The target is a bacterial DUF615 domain-containing protein, and the sequence used here may be just one domain of it. The binder is a 125-residue nanobody, whose site on the target consists of helical surface and two short stretches of loop.

Target sequence: MISKPEGKTCKMDTDYKSRTQKKNEDKALQSLGEQLVTLSSGQLLTMGLPDELLSAIELVRKIKSHSARRRQIQYIGVLMRQIDPQEIETSLNRIRSGGIRK

Starting nanobody: QVQLQESGGGLVQPGGSLRLSCAASGFTSSIKTMGWFRQAPGKEREFVAASDWDGSRTNYADSVKGRFTISTDNAKNTVYLQMNSLNSGDTAVYYCAASEKILLNPYDESKYDYWGQGTQVTVSS

Predicted starting complex, target first:
Amino acid sequence: MISKPEGKTCKMDTDYKSRTQKKNEDKALQSLGEQLVTLSSGQLLTMGLPDELLSAIELVRKIKSHSARRRQIQYIGVLMRQIDPQEIETSLNRIRSGGIRK
Amino acid sequence: QVQLQESGGGLVQPGGSLRLSCAASGFTSSIKTMGWFRQAPGKEREFVAASDWDGSRTNYADSVKGRFTISTDNAKNTVYLQMNSLNSGDTAVYYCAASEKILLNPYDESKYDYWGQGTQVTVSS
């Protein structure tokens, strides 16, 4: 097969995804959601999150039941599908690099 | 696909007001964010304002805060930019833009999927 002239590989349309790709994306969103839950309220406010998402994250701290907590984190992942996960990762990296420690 | 059409530009005196409109057509149910950008002659295009499609969050460039207001009319699939207290620094071509994602960084023009043709705003003494 002839190699591509750019380092970028020609990929299928982002609208088409295998079952494995969708499962991996869902796991990544859940992992990002779990990371957001560990942030302080001050750190969260620096991210500019939609109000519904911010409220959902804050609610996790009030949930004592393990199963209810898991369901809330899954819901957070659903909300995050409307946001580019790269923007979430960029904000998390900024916070972790010591920009917003307090 | 989504098509955007701006209108409402024109010539105005310093201190005056204009209201820009951006009508969206096509597959408008995919829209999550609307934005306005502007480009003055010889300058790079810059962010002006953005709103989530439901109006719940708005963002403004510092240079326009307090003078410009972005708003939406869902019944007409239209976003507006009310521009008050205009000055010569506001002279530019104004572009409407739309994204299929809620944006945490609406200033980043690379996050917008659809763009209008632009409408000229000229503030002259």

Numbering runs sequentially along each chain, with no antibody scheme applied. Nothing here is measured in a lab: every structure and every effect on binding is a computational prediction.

At the start, the nanobody's CDR3 lies along the target's R81 to E87, CDR2 meets the target's G48 and P50, and CDR1 touches the target's Q82. Each step edits the current lead, the best design so far, and is compared with it. Edits always name nanobody residues.

The first step is N105D, in CDR3, where the backbone of N105 hydrogen-bonds to the target's E87. Under N105D, predicted affinity for the target goes down sharply. The variant has no reliable bound structure, but a likely cause is repulsion between the new aspartate and the equally negative E87. The starting design remains the current lead.

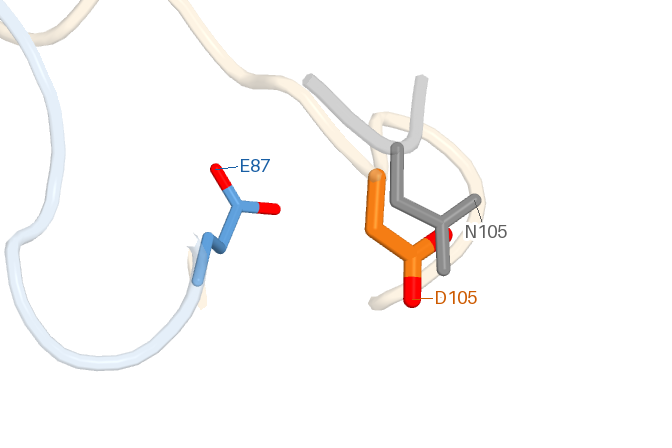
N105D beside the target's E87, with the old side chain in gray, the new one in orange and target residues in blue. The close-ups each come from a single predicted structure, whose polar contacts are dashed; the description keeps to bonds found in a majority of the models.

Next is I102R. This CDR3 isoleucine rests against the target's P50, Q82 and I83, and shares a backbone-to-backbone hydrogen bond with Q82. After I102R, the binder is predicted to bind much as before. Arginine keeps the backbone bond and the packing on P50 and Q82, loses I83, and adds a hydrogen bond to Q82. The polar gain may offset the hydrophobic loss, and the edit is not kept.

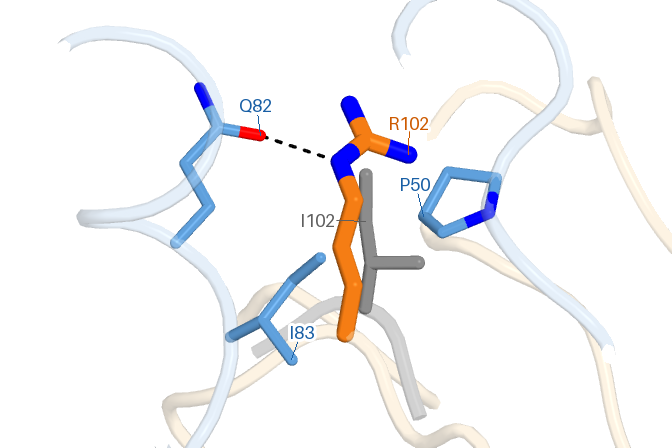
I102R with the target's P50, Q82 and I83.

R57F changes a CDR2 arginine that hydrogen-bonds to the backbone of the target's G48 and leans on P50. With this edit, modelled binding suffers badly. No convincing complex forms. Phenylalanine cannot donate a side-chain hydrogen bond, and its rigid ring may fit poorly where a flexible chain lay. R57 stays.

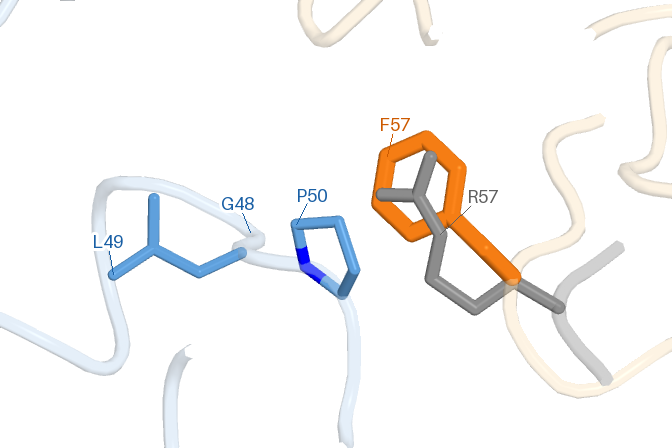
R57F with the target's G48, L49 and P50.

K32F replaces the CDR1 lysine that lies against the target's Q82. Grafting K32F onto the current lead greatly loosens its predicted grip. The binder's placement becomes too uncertain to read contacts from. A bulky, nonpolar ring may be a poor neighbour for this glutamine, and the edit is dropped.

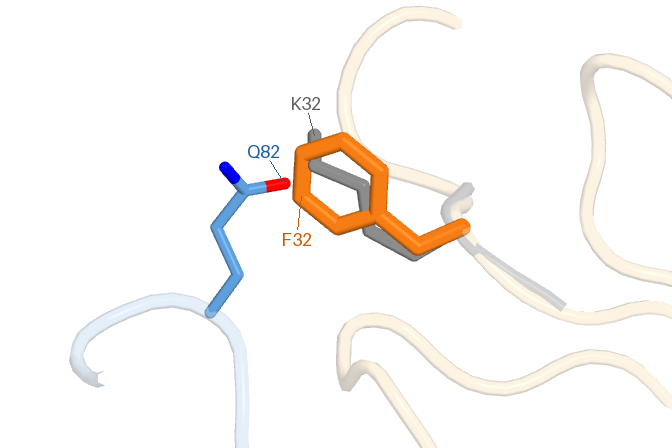
K32F, laid onto the earlier design's pose, next to the target's Q82.

N105R returns to the asparagine whose backbone bonds to the target's E87. The prediction is that N105R leaves binding about unchanged. The backbone bond survives, but arginine forms no salt bridge with E87: placing opposite charges close together does not guarantee that they pair. The current lead stands.

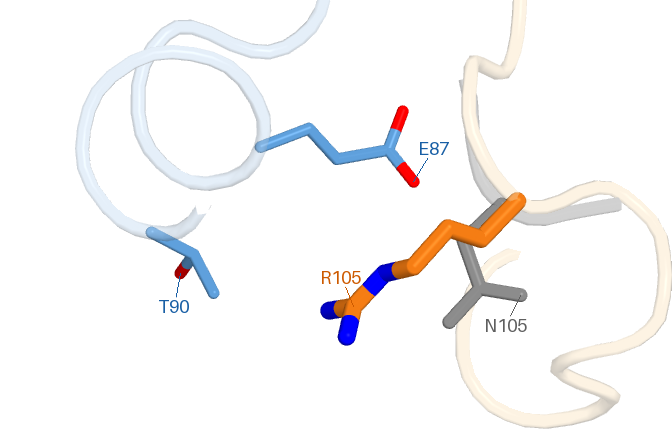
N105R with the target's E87 and T90.

L103F alters a CDR3 leucine that only grazes the target's E87. Under L103F, computed affinity falls steeply, and no dependable binding mode remains. So faint an original contact does not explain the loss; perhaps the ring disturbs the shape of CDR3. The leucine is retained.

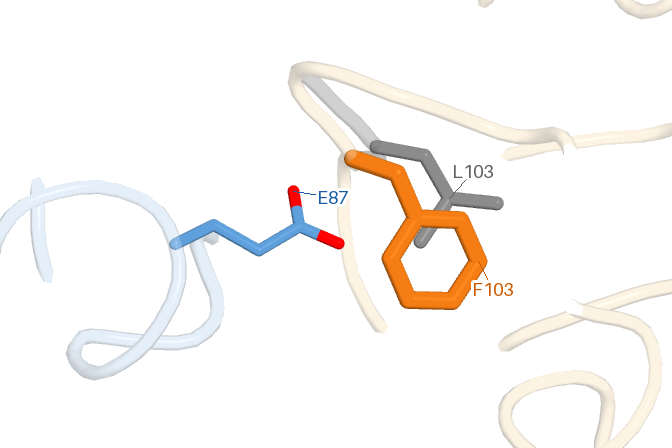
L103F beside the target's E87.

K32R exchanges the lysine resting on the target's Q82 for another long, positive residue. After K32R, the binder is expected to bind about as tightly as before. Arginine hydrogen-bonds to Q82 in place of the packing contact, apparently an even trade, so the current lead is unchanged.

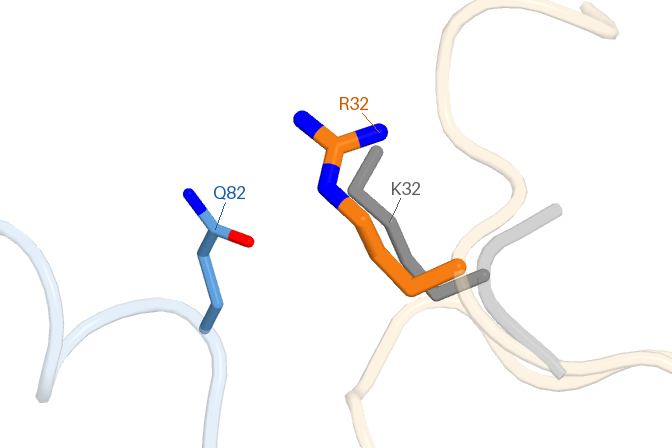
K32R next to the target's Q82.

L104I edits a CDR3 leucine that packs against the target's L49, I83 and E87, with its backbone bonded to E87. Here predicted binding suffers. Isoleucine keeps I83, E87 and the backbone bond, and picks up the target's I88, but loses L49. It branches closer to the backbone than leucine does, which probably leaves it less able to span both stretches of the target. L104 stays.

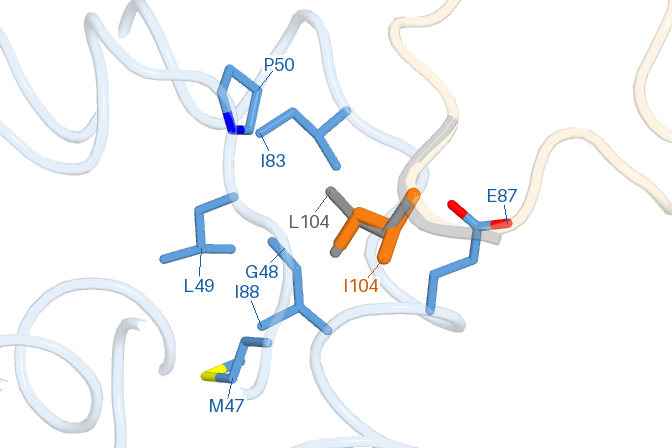
L104I among the target's M47, G48, L49, P50, I83, E87 and I88.

R57Y puts tyrosine in place of the arginine that bonds to the target's G48 backbone and touches P50. Grafting it onto the current lead loosens the modelled grip severely, leaving no trustworthy pose. Tyrosine can donate a hydrogen bond yet fares as poorly as phenylalanine, which suggests that arginine's charge, reach or flexibility matters. The edit is discarded.

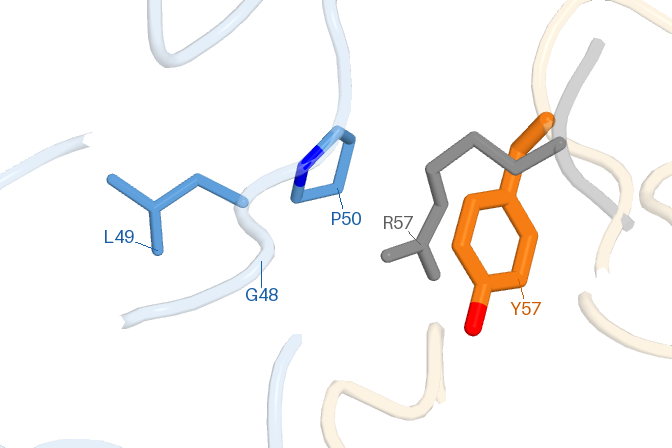
R57Y with the target's G48, L49 and P50.

N105Y places an aromatic ring where asparagine meets the target's E87 through its backbone alone. The calculation suggests that N105Y strengthens binding. Tyrosine lies against the target's E87, T90 and R94 and hydrogen-bonds to S91 and R94. A broad ring with a polar tip seems well suited to this helix face, reaching turns that asparagine and arginine leave unused. The N105Y design becomes the current lead.

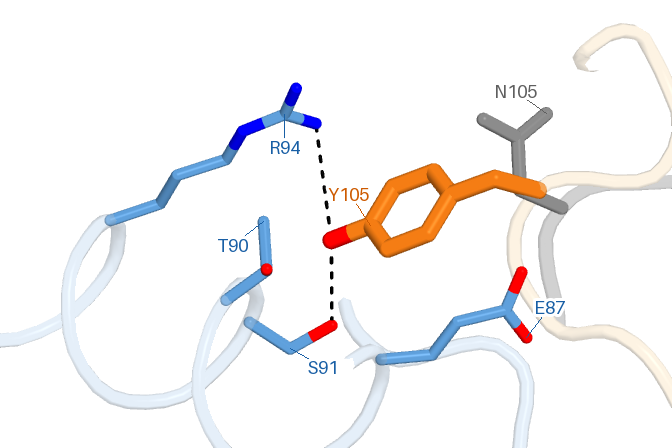
N105Y with the target's E87, T90, S91 and R94.

K32R is now tried alongside Y105, with the lysine still packed against the target's Q82. Under K32R, predicted affinity holds steady. This time arginine hardly brushes Q82, so its earlier hydrogen bond looks neither robust nor important. K32 is kept.

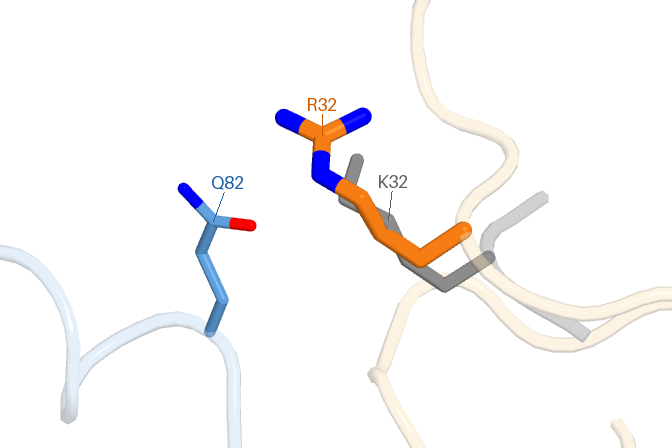
K32R in the N105Y design, beside the target's Q82.

K101I replaces a CDR3 lysine that hydrogen-bonds to the backbone of the target's R81. After K101I, the binder is predicted to bind far more loosely, and it settles into no credible position. R81 lies near the end of a helix, where free backbone carbonyls welcome a positive donor. Isoleucine offers neither charge nor a side-chain donor, which may explain the loss. K101 stays.

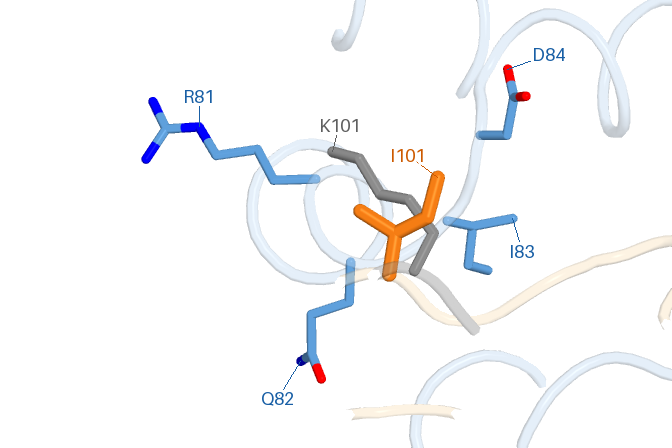
K101I, laid onto the earlier design's pose, with the target's R81, Q82, I83 and D84.

L103Y revisits the leucine in glancing contact with the target's E87. On this edit, computed binding suffers heavily. There is no reliable complex to inspect, but two similar results with rings suggest that this position has trouble accommodating them, with or without a hydroxyl. The current lead is unchanged.

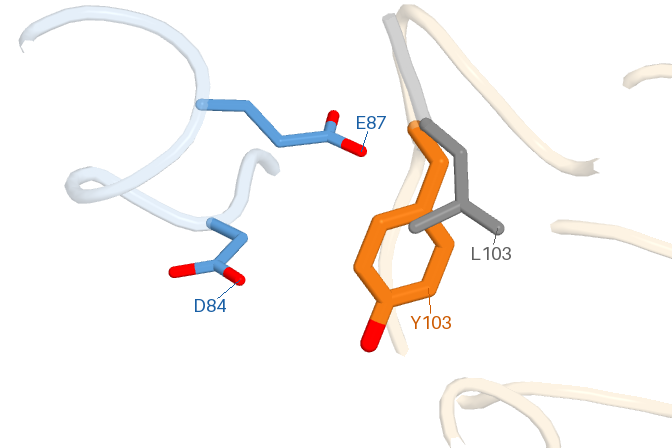
L103Y near the target's D84 and E87.

Y105K swaps out the tyrosine that covers the target's E87, T90 and R94 and bonds to S91 and R94. Grafting Y105K onto the current lead loosens its predicted grip. Lysine is left with only a backbone bond to E87, just as asparagine and arginine were. This supports the idea that tyrosine's side-chain contacts supply its advantage, and Y105 is retained.

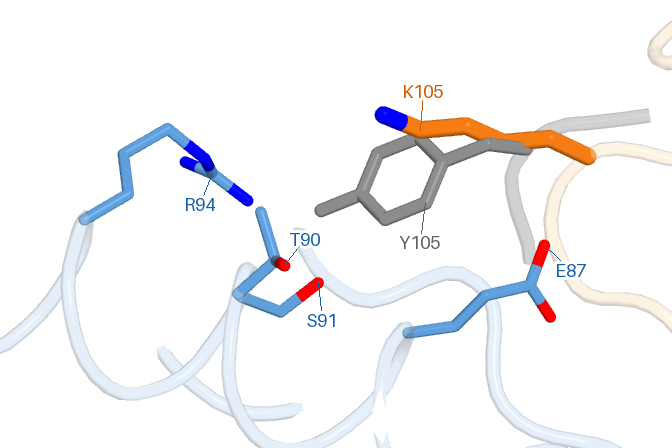
Y105K with the target's E87, T90, S91 and R94.

L103K puts a positive charge on the position that just skims the target's E87. The expectation from the model is that L103K leaves binding unchanged. The lysine forms a salt bridge with E87, while the nanobody's K111 loses its packing on that same residue, so the two may cancel. A flexible chain seems to fit where rings do not, but the edit is not carried forward.

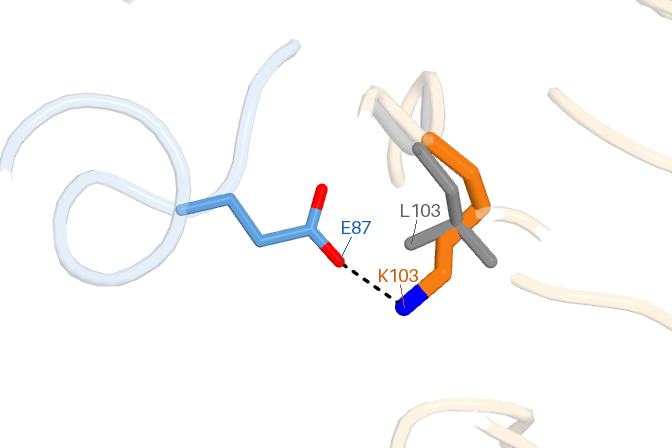
L103K beside the target's E87.

L104F enlarges the leucine that, in the current lead, touches the target's L49, I83, E87 and I88 and bonds to E87 through its backbone. Under L104F, modelled affinity plunges, and the binder cannot be placed with confidence. Taken with L104I, this points to a snug recess that selects for shape as well as hydrophobicity. The leucine stays.

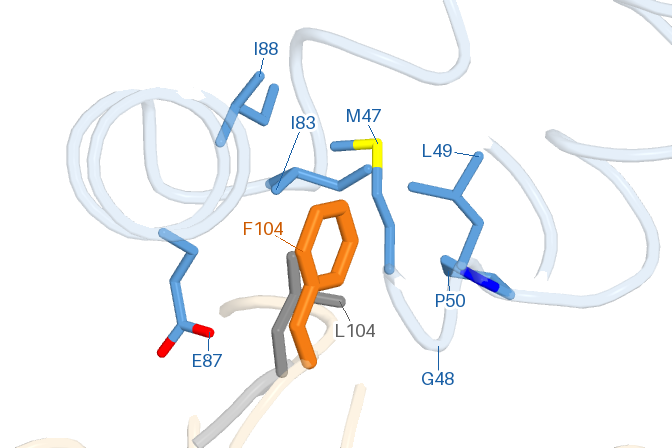
L104F among the target's M47, G48, L49, P50, I83, E87 and I88.

D52R reverses the charge of a CDR2 aspartate that has no lasting contact with the target. After D52R, the binder is predicted to bind much more tightly. The new arginine hydrogen-bonds to the backbone of the target's G48, while the nanobody's R57 now just packs against G48. Elsewhere, the nanobody's I102 loses the target's I83, and L104 loses I88. These contacts alone hardly explain so large a gain. Removing a negative charge near the target's backbone carbonyls may also help, though no variant tests that separately. The edit joins the current lead.

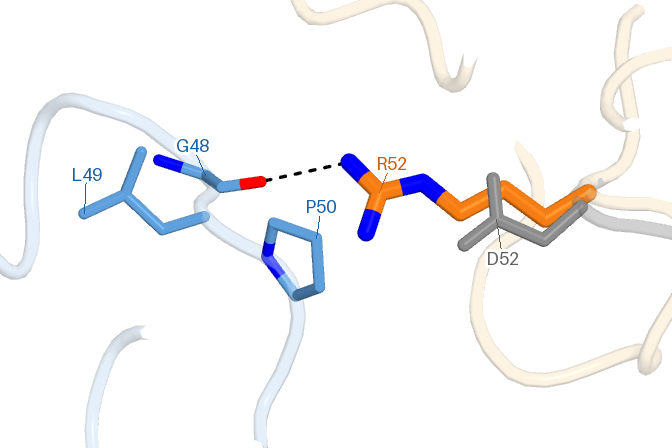
D52R with the target's G48, L49 and P50.

The best design overall is D52R+N105Y. It is predicted to bind far better than the start, although confidence in its modelled interface is only moderate.

Final nanobody: QVQLQESGGGLVQPGGSLRLSCAASGFTSSIKTMGWFRQAPGKEREFVAASRWDGSRTNYADSVKGRFTISTDNAKNTVYLQMNSLNSGDTAVYYCAASEKILLYPYDESKYDYWGQGTQVTVSS

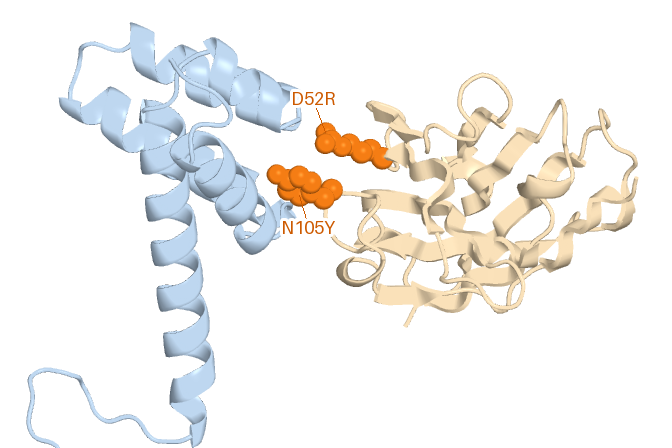
The whole final complex, with the target in pale blue, the nanobody in pale orange and the side chains changed by D52R+N105Y as orange spheres.

For this target, the predictions favor a compact hydrophobic contact surrounded by hydrogen bonds, several of them to backbone. At its centre, the nanobody needs leucine at 104, against the target's L49, I83 and E87. Tyrosine is favored at 105, where in the final design it packs along the target's E87, T90 and R94 and bonds to S91. Long, positive side chains suit the target's exposed backbone: lysine at 101 for R81, and arginine at 52 and 57 around G48. The nanobody's K111 adds a salt bridge to the target's D84 and a hydrogen bond to Q86, though no edit tests its importance.

Other nanobody positions allow some choice. Position 102 accepts isoleucine or arginine, both keeping the backbone bond to the target's Q82; position 32 accepts lysine or arginine; and position 103 accepts leucine or lysine. The predictions argue against aspartate at 105, isoleucine at 101 or 104, and the aromatic rings tried at 32, 57, 103 and 104. Extra positive charge near the target's E87 brings no predicted gain, and the one place a ring is favored is 105, where it can lie along the target's helix.